The site on this bacterial DinB family protein asks a binder to handle several kinds of chemistry at once. Loops rich in proline and tryptophan present broad, largely nonpolar surfaces, while the neighbouring helices carry histidines and charged side chains that are costly to bury without a partner. The starting design, a 63-residue minibinder, addresses the site mainly with its first and third helices. All structures and effects on binding described here are computed, and none has been measured.

Target sequence: MSRAKAGKKRSASSRAKNAARAKDAARVKEAARAQDPVRTEVRALVHGPSYMTFEDVVADFPMQHINTRPPHVPYTPWHLLEHMRIAQRDILDYIQDPNYRLPTWPDDYWPKPDAQADEAMWQKTVADFLRDRAALEKIAATPKVALGSALPYAPQHTLIRELLIASEHNTYHIGEFAILRQVMGTWPARRRS

Starting binder sequence: MLTWEERKEFAKRILEVVEYLRERGYSQYAVLQVAKAMVEEDAGGDPMLLDMVFHVINRLPRN

Predicted starting complex, target first:
């Protein structure tokens, strides 16, 4: 066989071999990121406290009390849930929105003190919170994105930092909401089912 | 208990102090500690103002 024919066959075989190795290397990297225990724990924390999730604390809340402000508390049950929704959306937008603008406290973080919800508004607050939490969980679970990465539009902060902040803030207010329900007498007797 | 307007005015004070400290190169940790101390000492540890400190400090760049 001529040297030219042998050289051409070896060159084509070498390119095929290199392409297969690159594809296998990419698969190994993705699998390793998917099994990273830090990623697993962060995703779990974003979902919420293992003892009591957002769904658990809001379940069967009586509609006649959604606008009742308990003694010594500056907000209603709906105000607290809407604040949780707003704050979580703020974190989600900070992660992914190129047009992110810093909100103004309190007006952009809380409903007005005299604001009232109807049942449709309550259900929308709950549904939007759960949808946005799922979006944060999906971001946390995406193997192609390193948790230690700088945010694409706020390079001073990291993705893992924002995910942990969401977990911290949500857990704090879930605990507040649970106590609020107990004080108000709206804690359901069948929570443990 | 503080009113909405009292909290709003106090939040302005916090932001002014935060800006002053950041212009002078204080760390995010130092700024956080001063802001928390303001709420504790001058606002009775108001939980809504502590929530404000949480949101504001978390958006500051690192020193």
């Amino acid at each position: 066989m001529s040297r030219a024919k042998a050289g051409k066959k070896r060159s084509a075989s070498s390119r095929a071999k290199n392409a297969a190795r690159a594809k296998d290397a990419a698969r190994v990297k993705e699998a390793a990121r998917a099994q990273d225990p830090v990623r697993t724990e962060v995703r779990a924390l974003v979902h919420g406290p293992s003892y009591m999730t957002f769904e658990d604390v809001v379940a069967d809340f009586p509609m006649q009390h959604i606008n009742t402000r308990p003694p010594h508390v500056p907000y209603t049950p709906w105000h607290l849930l809407e604040h949780m929704r707003i704050a979580q959306r703020d974190i989600l937008d900070y992660i992914q929105d190129p047009n992110y603008r810093l909100p103004t406290w309190p007006d952009d973080y809380w409903p007005k003190p005299d604001a009232q919800a109807d049942e449709a508004m309550w259900q929308k607050t709950v549904a939007d919170f759960l949808r946005d939490r799922a979006a944060l969980e999906k971001i946390a679970a995406t193997p192609k994105v390193a948790l230690g990465s700088a945010l694409p539009y706020a390079p001073q902060h990291t993705l893992i930092r924002e995910l942990l902040i969401a977990s911290e803030h949500n857990t704090y207010h879930i605990g507040e909401f649970a106590i609020l329900r107990q004080v108000m007498g709206t804690w359901p007797a069948r929570r443990r089912s | 208990m503080l009113t909405w307007e009292e909290r709003k005015e106090f939040a302005k004070r916090i932001l002014e102090v935060v800006e002053y400290l950041r212009e002078r190169g204080y760390s995010q940790y130092a700024v956080l500690q001063v802001a928390k101390a303001m709420v504790e000492e001058d606002a009775g540890g108001d939980p809504m103002l502590l929530d404000m400190v949480f949101h504001v400090i978390n958006r500051l760049p690192r020193n």

## Mutant 1: Ala35→Leu

The edit Ala35→Leu, in the binder's second helix, is predicted to be beneficial. Neither side chain makes lasting contact with the target. Elsewhere, binder Asp51 gains a hydrogen bond to target Trp110, while binder His55, Asn58 and Arg59 each give up some contact. Leucine may fill out the binder's own fold and adjust how its helices sit, but the contacts offer no direct explanation. This mutant becomes the current lead.

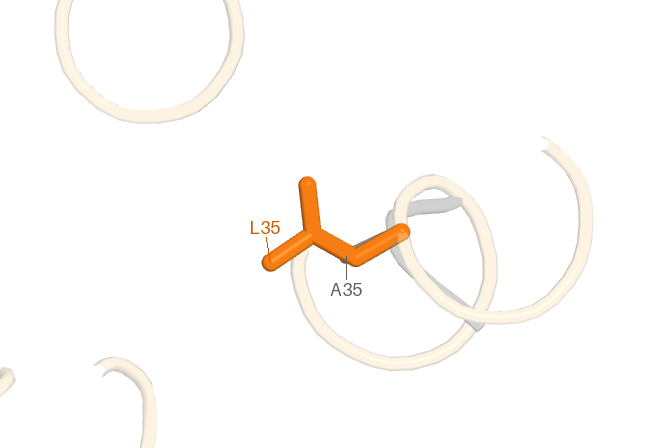
Ala35→Leu has no target residue near enough to draw; in the close-ups, the old side chain is gray, the new one orange and target residues blue. Throughout, dashed lines are the polar contacts of just the one model drawn; the description keeps to bonds found in a majority of the models.

## Mutant 2: Phe54→Trp

In the binder's third helix, Phe54→Trp is predicted to be neutral. Both rings lie against target Ile165, Glu168 and His169, and the indole adds a hydrogen bond to Glu168. Meanwhile, hydrogen bonds from binder Asp51 to target Trp110 and from binder His55 to target His169 disappear. The larger ring brings no net advantage, and Phe54 stays.

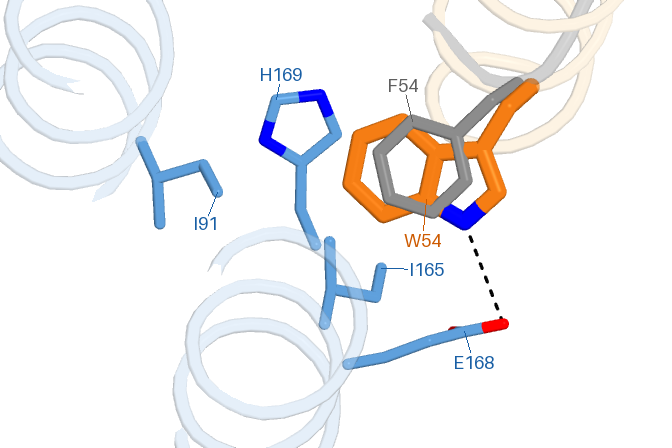
Phe54→Trp beside target Ile91, Ile165, Glu168 and His169.

## Mutant 3: Leu15→Arg

Leu15→Arg, in the first helix, is predicted to be beneficial. Leucine does not engage the target, whereas arginine reaches the backbone of target Trp105 and forms a hydrogen bond. A long donor side chain suits an exposed loop carbonyl, which plausibly outweighs the lost contact between binder Pro61 and target Gln156. Arg15 joins Leu35 in the current lead.

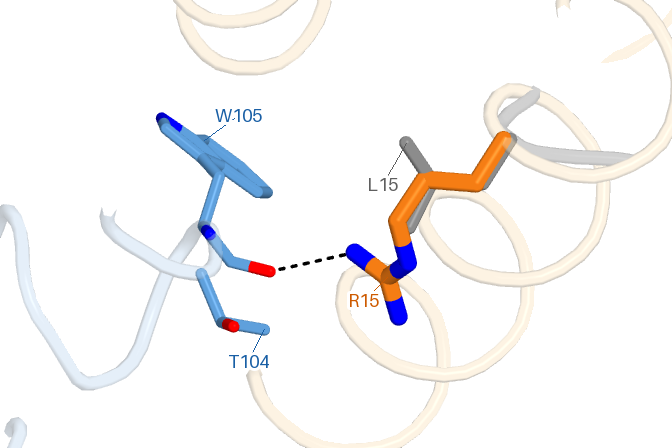
Leu15→Arg with target Thr104 and Trp105.

## Mutant 4: Trp4→Val

Near the start of the first helix, Trp4→Val is predicted to be deleterious. The tryptophan spreads across target Pro106, Trp110, Lys112 and Pro113; valine reaches only Pro113. Binder Arg7 also loses touch with target Trp105. Proline rings stack well against aromatic faces, and a short branched side chain probably cannot span this loop. Trp4 is retained.

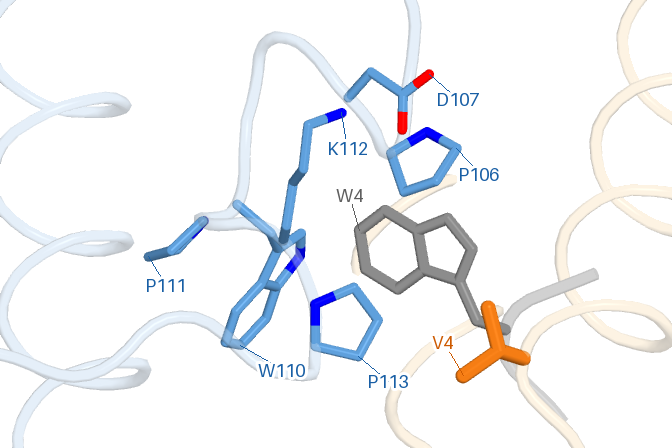
Trp4→Val against target Pro106, Asp107, Trp110, Pro111, Lys112 and Pro113.

## Mutant 5: Arg7→Tyr and Arg62→Asp

Made together, Arg7→Tyr in the first helix and Arg62→Asp in the C-terminal loop are predicted to be beneficial. Tyr7 rests on target Pro74 and Trp105 as the arginine did, but offers these rings an aromatic partner. At position 62, a positive charge close to target Arg161 gives way to an aspartate that forms a salt bridge with it. Binder Trp4 also acquires a hydrogen bond to target Asp107. Both edits make chemical sense, though their contributions cannot be separated, and both enter the current lead.

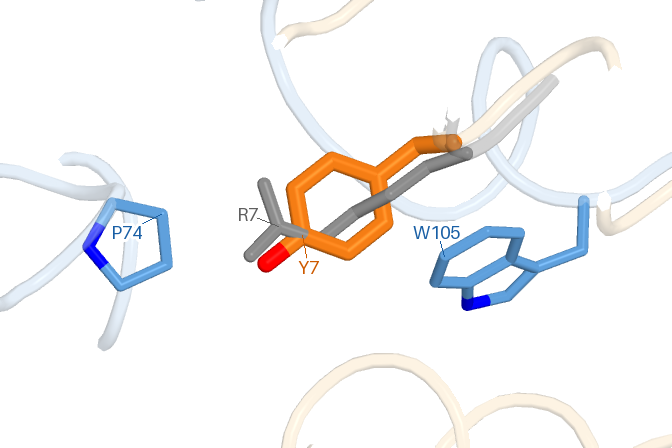
Arg7→Tyr next to target Pro74 and Trp105.

## Mutant 6: His55→Tyr

The third-helix edit His55→Tyr is predicted to be deleterious. The histidine sits among target His83, Tyr109 and His169, hydrogen bonding to the last. Tyrosine preserves that bond but trades His83 for Ala87, and binder Asp51 loses hydrogen bonds to target Trp105 and Trp110. The longer ring may fit this polar recess less well, although the contacts alone do not establish the cause. His55 remains.

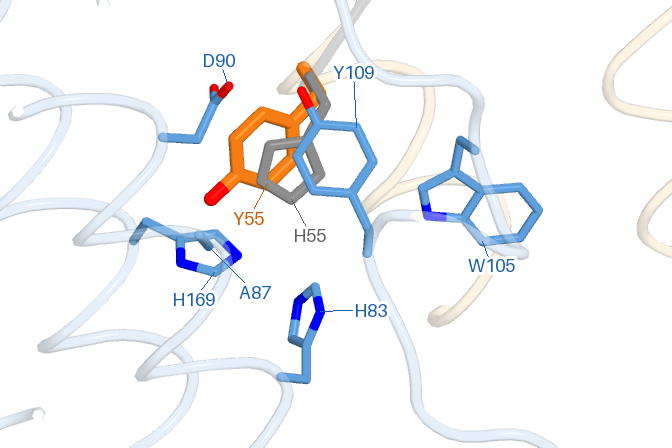
His55→Tyr among target His83, Ala87, Asp90, Trp105, Tyr109 and His169.

## Mutant 7: Phe54→Tyr

Phe54→Tyr is predicted to be neutral. The ring still covers target Ile165, Glu168 and His169, and its hydroxyl adds hydrogen bonds to Glu168 and the backbone of Ile165. As with tryptophan, extra polar contacts bring no gain, perhaps because they merely replace bonds to water. The current lead is unchanged.

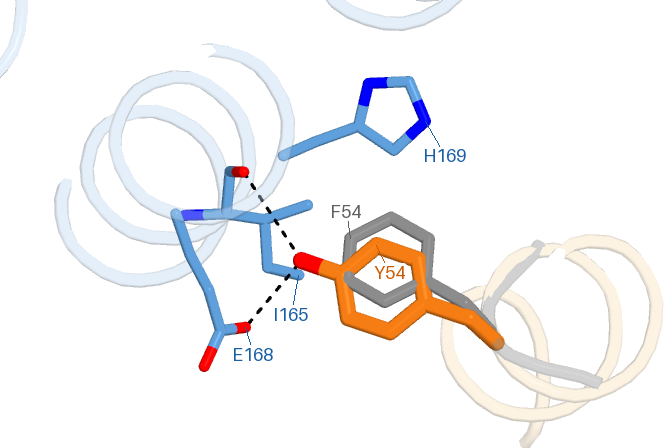
Phe54→Tyr alongside target Ile165, Glu168 and His169.

## Mutant 8: Arg15→Glu and Leu49→Asp

Pairing Arg15→Glu in the first helix with Leu49→Asp in the third is predicted to be strongly deleterious. Both original residues engage target Trp105, and neither replacement maintains any target contact. Glutamate cannot donate a hydrogen bond to the backbone, and aspartate is a poor substitute for leucine beside an indole. Binder Asp51 also loses its hydrogen bonds to target Trp105 and Trp110, among other shifts. A weakened hold on Trp105 is the likely cause, but the blame cannot be divided between the edits. Neither is kept.

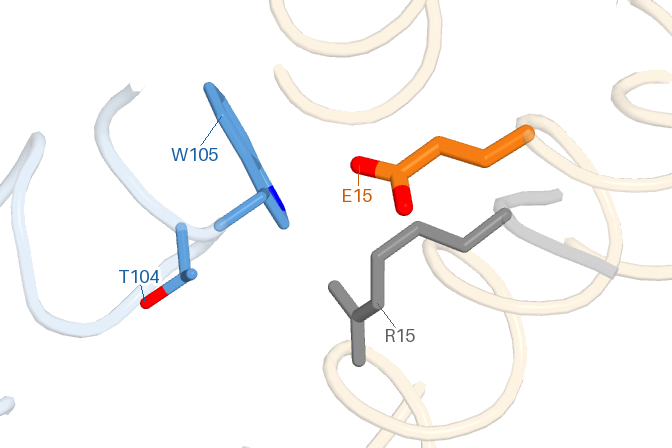
Arg15→Glu near target Thr104 and Trp105.

## Mutant 9: Phe54→Thr

The smaller substitution Phe54→Thr is predicted to be neutral. Threonine gives up the ring's contacts with target Ile165, Glu168 and His169, and binder Asp51 again loses its bonds to target Trp105 and Trp110. With tryptophan, tyrosine and threonine all tolerated, position 54 appears to contribute little. The result also cautions against explaining other outcomes by those Asp51 bonds alone. The current lead keeps phenylalanine.

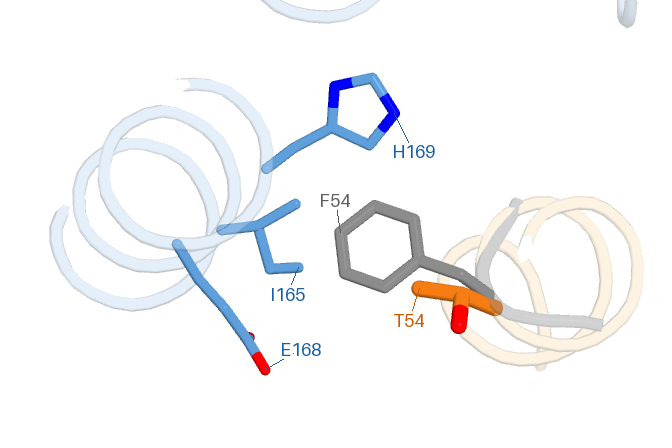
Phe54→Thr facing target Ile165, Glu168 and His169.

## Mutant 10: Met48→Ile

Met48→Ile, in the third helix, is predicted to be deleterious. Methionine nestles among target Pro74, Trp105 and Trp110; isoleucine touches these and Tyr75 as well, so lost contact does not explain the result. A flexible, unbranched chain may conform to the surrounding rings better than a β-branched one. Met48 stays.

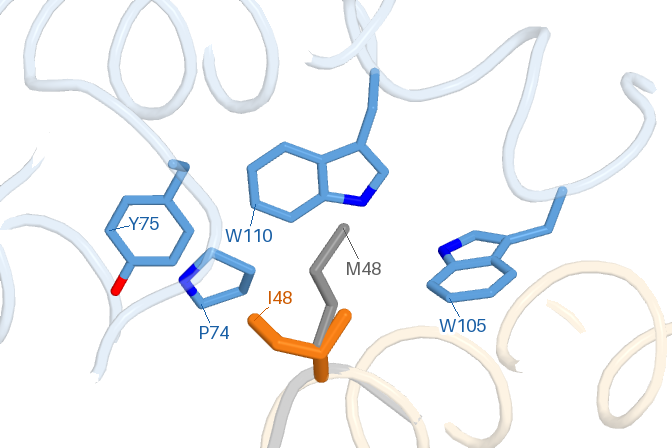
Met48→Ile amid target Pro74, Tyr75, Trp105 and Trp110.

## Mutant 11: Met52→Tyr

One helical turn further on, Met52→Tyr is predicted to be neutral. Either side chain leans against target Trp105. Binder Asp51 loses its bonds to target Trp105 and Trp110, and binder His55 parts from target His83, with no evident net cost. This position seems to have room for a ring without needing one, and the edit is not carried forward.

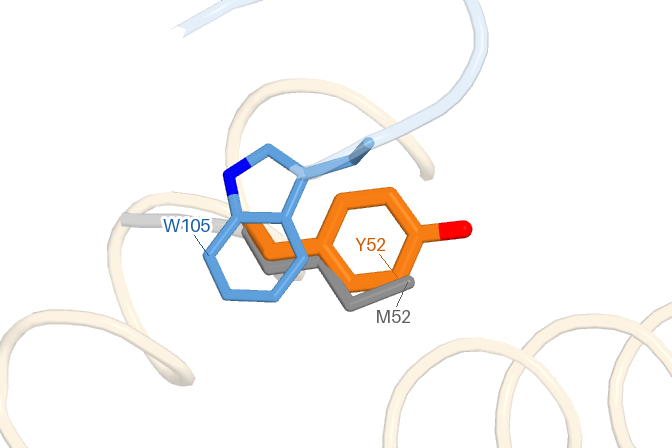
Met52→Tyr against target Trp105.

## Mutant 12: Trp4→Asp and Asn58→Phe

The combination of Trp4→Asp and the third-helix edit Asn58→Phe is predicted to be strongly deleterious. Asp4 retains only target Pro113, forfeiting Pro106, Trp110 and the hydrogen bond to Asp107. Phe58 keeps the asparagine's contact with target Ile165 and its backbone hydrogen bond to Arg161, though binder Asp62 lies less closely against that arginine. The earlier valine result points toward the missing tryptophan, but Phe58 is not tested alone and may share the cost. Both edits are dropped.

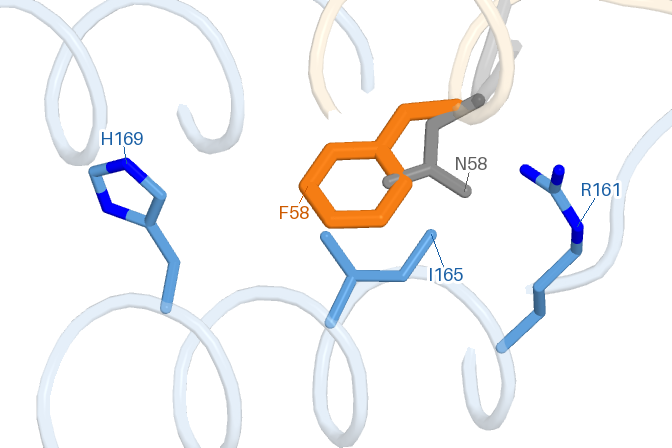
Asn58→Phe with target Arg161, Ile165 and His169.

## Mutant 13: Phe54→Ala and Arg59→His

In the third helix, Phe54→Ala with Arg59→His is predicted to be deleterious. Ala54 falls short of the target. His59 stays against target Tyr94 and Leu102 and hydrogen bonds to Asp90 and Tyr100, but lacks the arginine's salt bridges to Asp90 and Glu162. Binder Asp51 and His55 lose the same contacts as in the neutral Met52→Tyr mutant. Since threonine is tolerated at 54, the lost salt bridges are the likelier cause, though this is an inference from a double edit. The current lead stands.

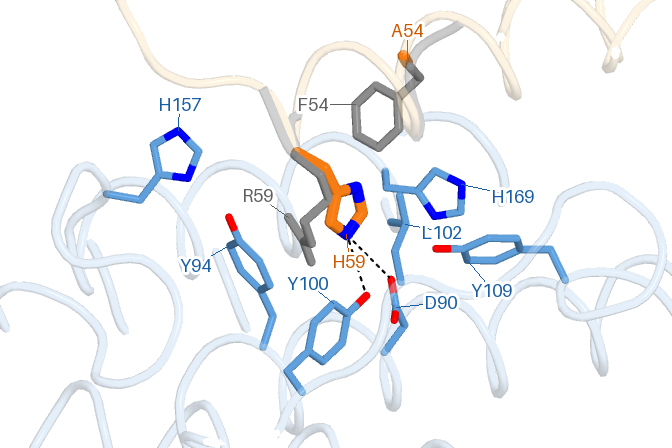
Arg59→His and Phe54→Ala with target Asp90, Tyr94, Tyr100, Leu102, Tyr109, His157 and His169.

## Mutant 14: Ile57→Glu

Ile57→Glu, also in the third helix, is predicted to be deleterious. Isoleucine only grazes target Arg161, and glutamate forms a backbone hydrogen bond to it but no salt bridge. These contacts do not account for the decline; the isoleucine may instead support the binder's own fold. Ile57 is retained.

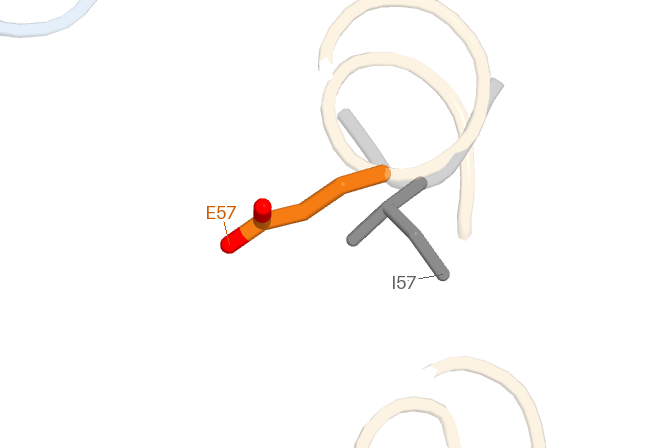
Ile57→Glu, with no target residue close enough to appear.

## Mutant 15: Leu49→Phe

The edit Leu49→Phe is predicted to be strongly deleterious. Leucine touches target Trp105, whereas phenylalanine makes no lasting target contact. New contacts from binder Lys8 to target Asp107, Pro47 to Pro74 and Met48 to Tyr75 do not compensate. With aspartate also losing Trp105 here, the position appears to need leucine's shape as well as its hydrophobicity. Leu49 stays.

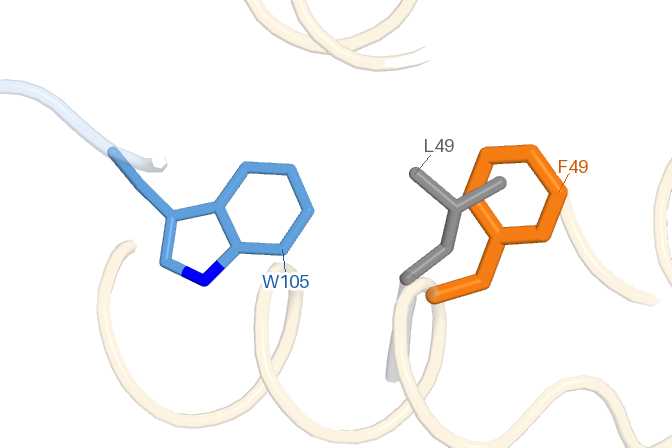
Leu49→Phe beside target Trp105.

## What the predictions favor

The best design overall is mutant 5, carrying Arg7→Tyr, Leu15→Arg, Ala35→Leu and Arg62→Asp. It is predicted to be far better than the starting design, and its interface is modelled with confidence.

Final binder sequence: MLTWEEYKEFAKRIREVVEYLRERGYSQYAVLQVLKAMVEEDAGGDPMLLDMVFHVINRLPDN

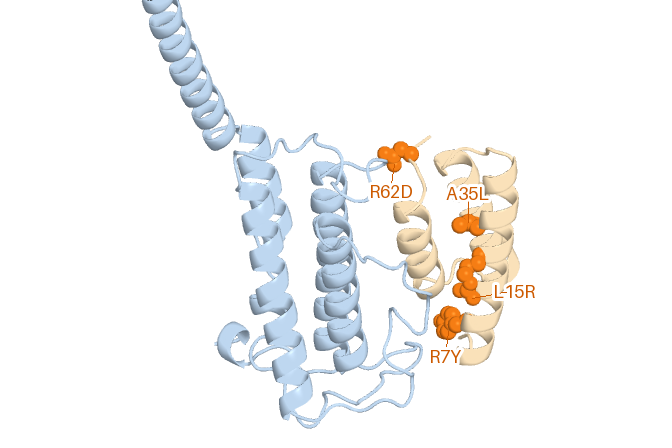
The final complex, with the target pale blue, the binder pale orange and side chains that differ from the start as orange spheres.

The predictions favor a close fit around target Trp105 and its proline-rich surroundings. On the binder, that means a large aromatic at 4, flexible methionine at 48, leucine at 49 and a long hydrogen-bond donor such as arginine at 15. Leucine is also favored at 35, away from the interface.

Against the target's helices, they favor histidine at binder position 55 and probably arginine at 59, facing target Asp90 and Glu162. Tyrosine at 7 and an aspartate at 62 opposite target Arg161 are supported as a pair. Binder Asp51 hydrogen bonds to target His83, His169 and His173, but its importance is untested. Positions 52 and 54 tolerate change without rewarding it.

The edits to avoid are shrinking Trp4, placing isoleucine at 48, phenylalanine at 49, tyrosine at 55 or glutamate at 57, and making 15 and 49 acidic together. Additional contacts alone are a poor guide here: the predictions favor side chains whose shape and charge match their part of the site.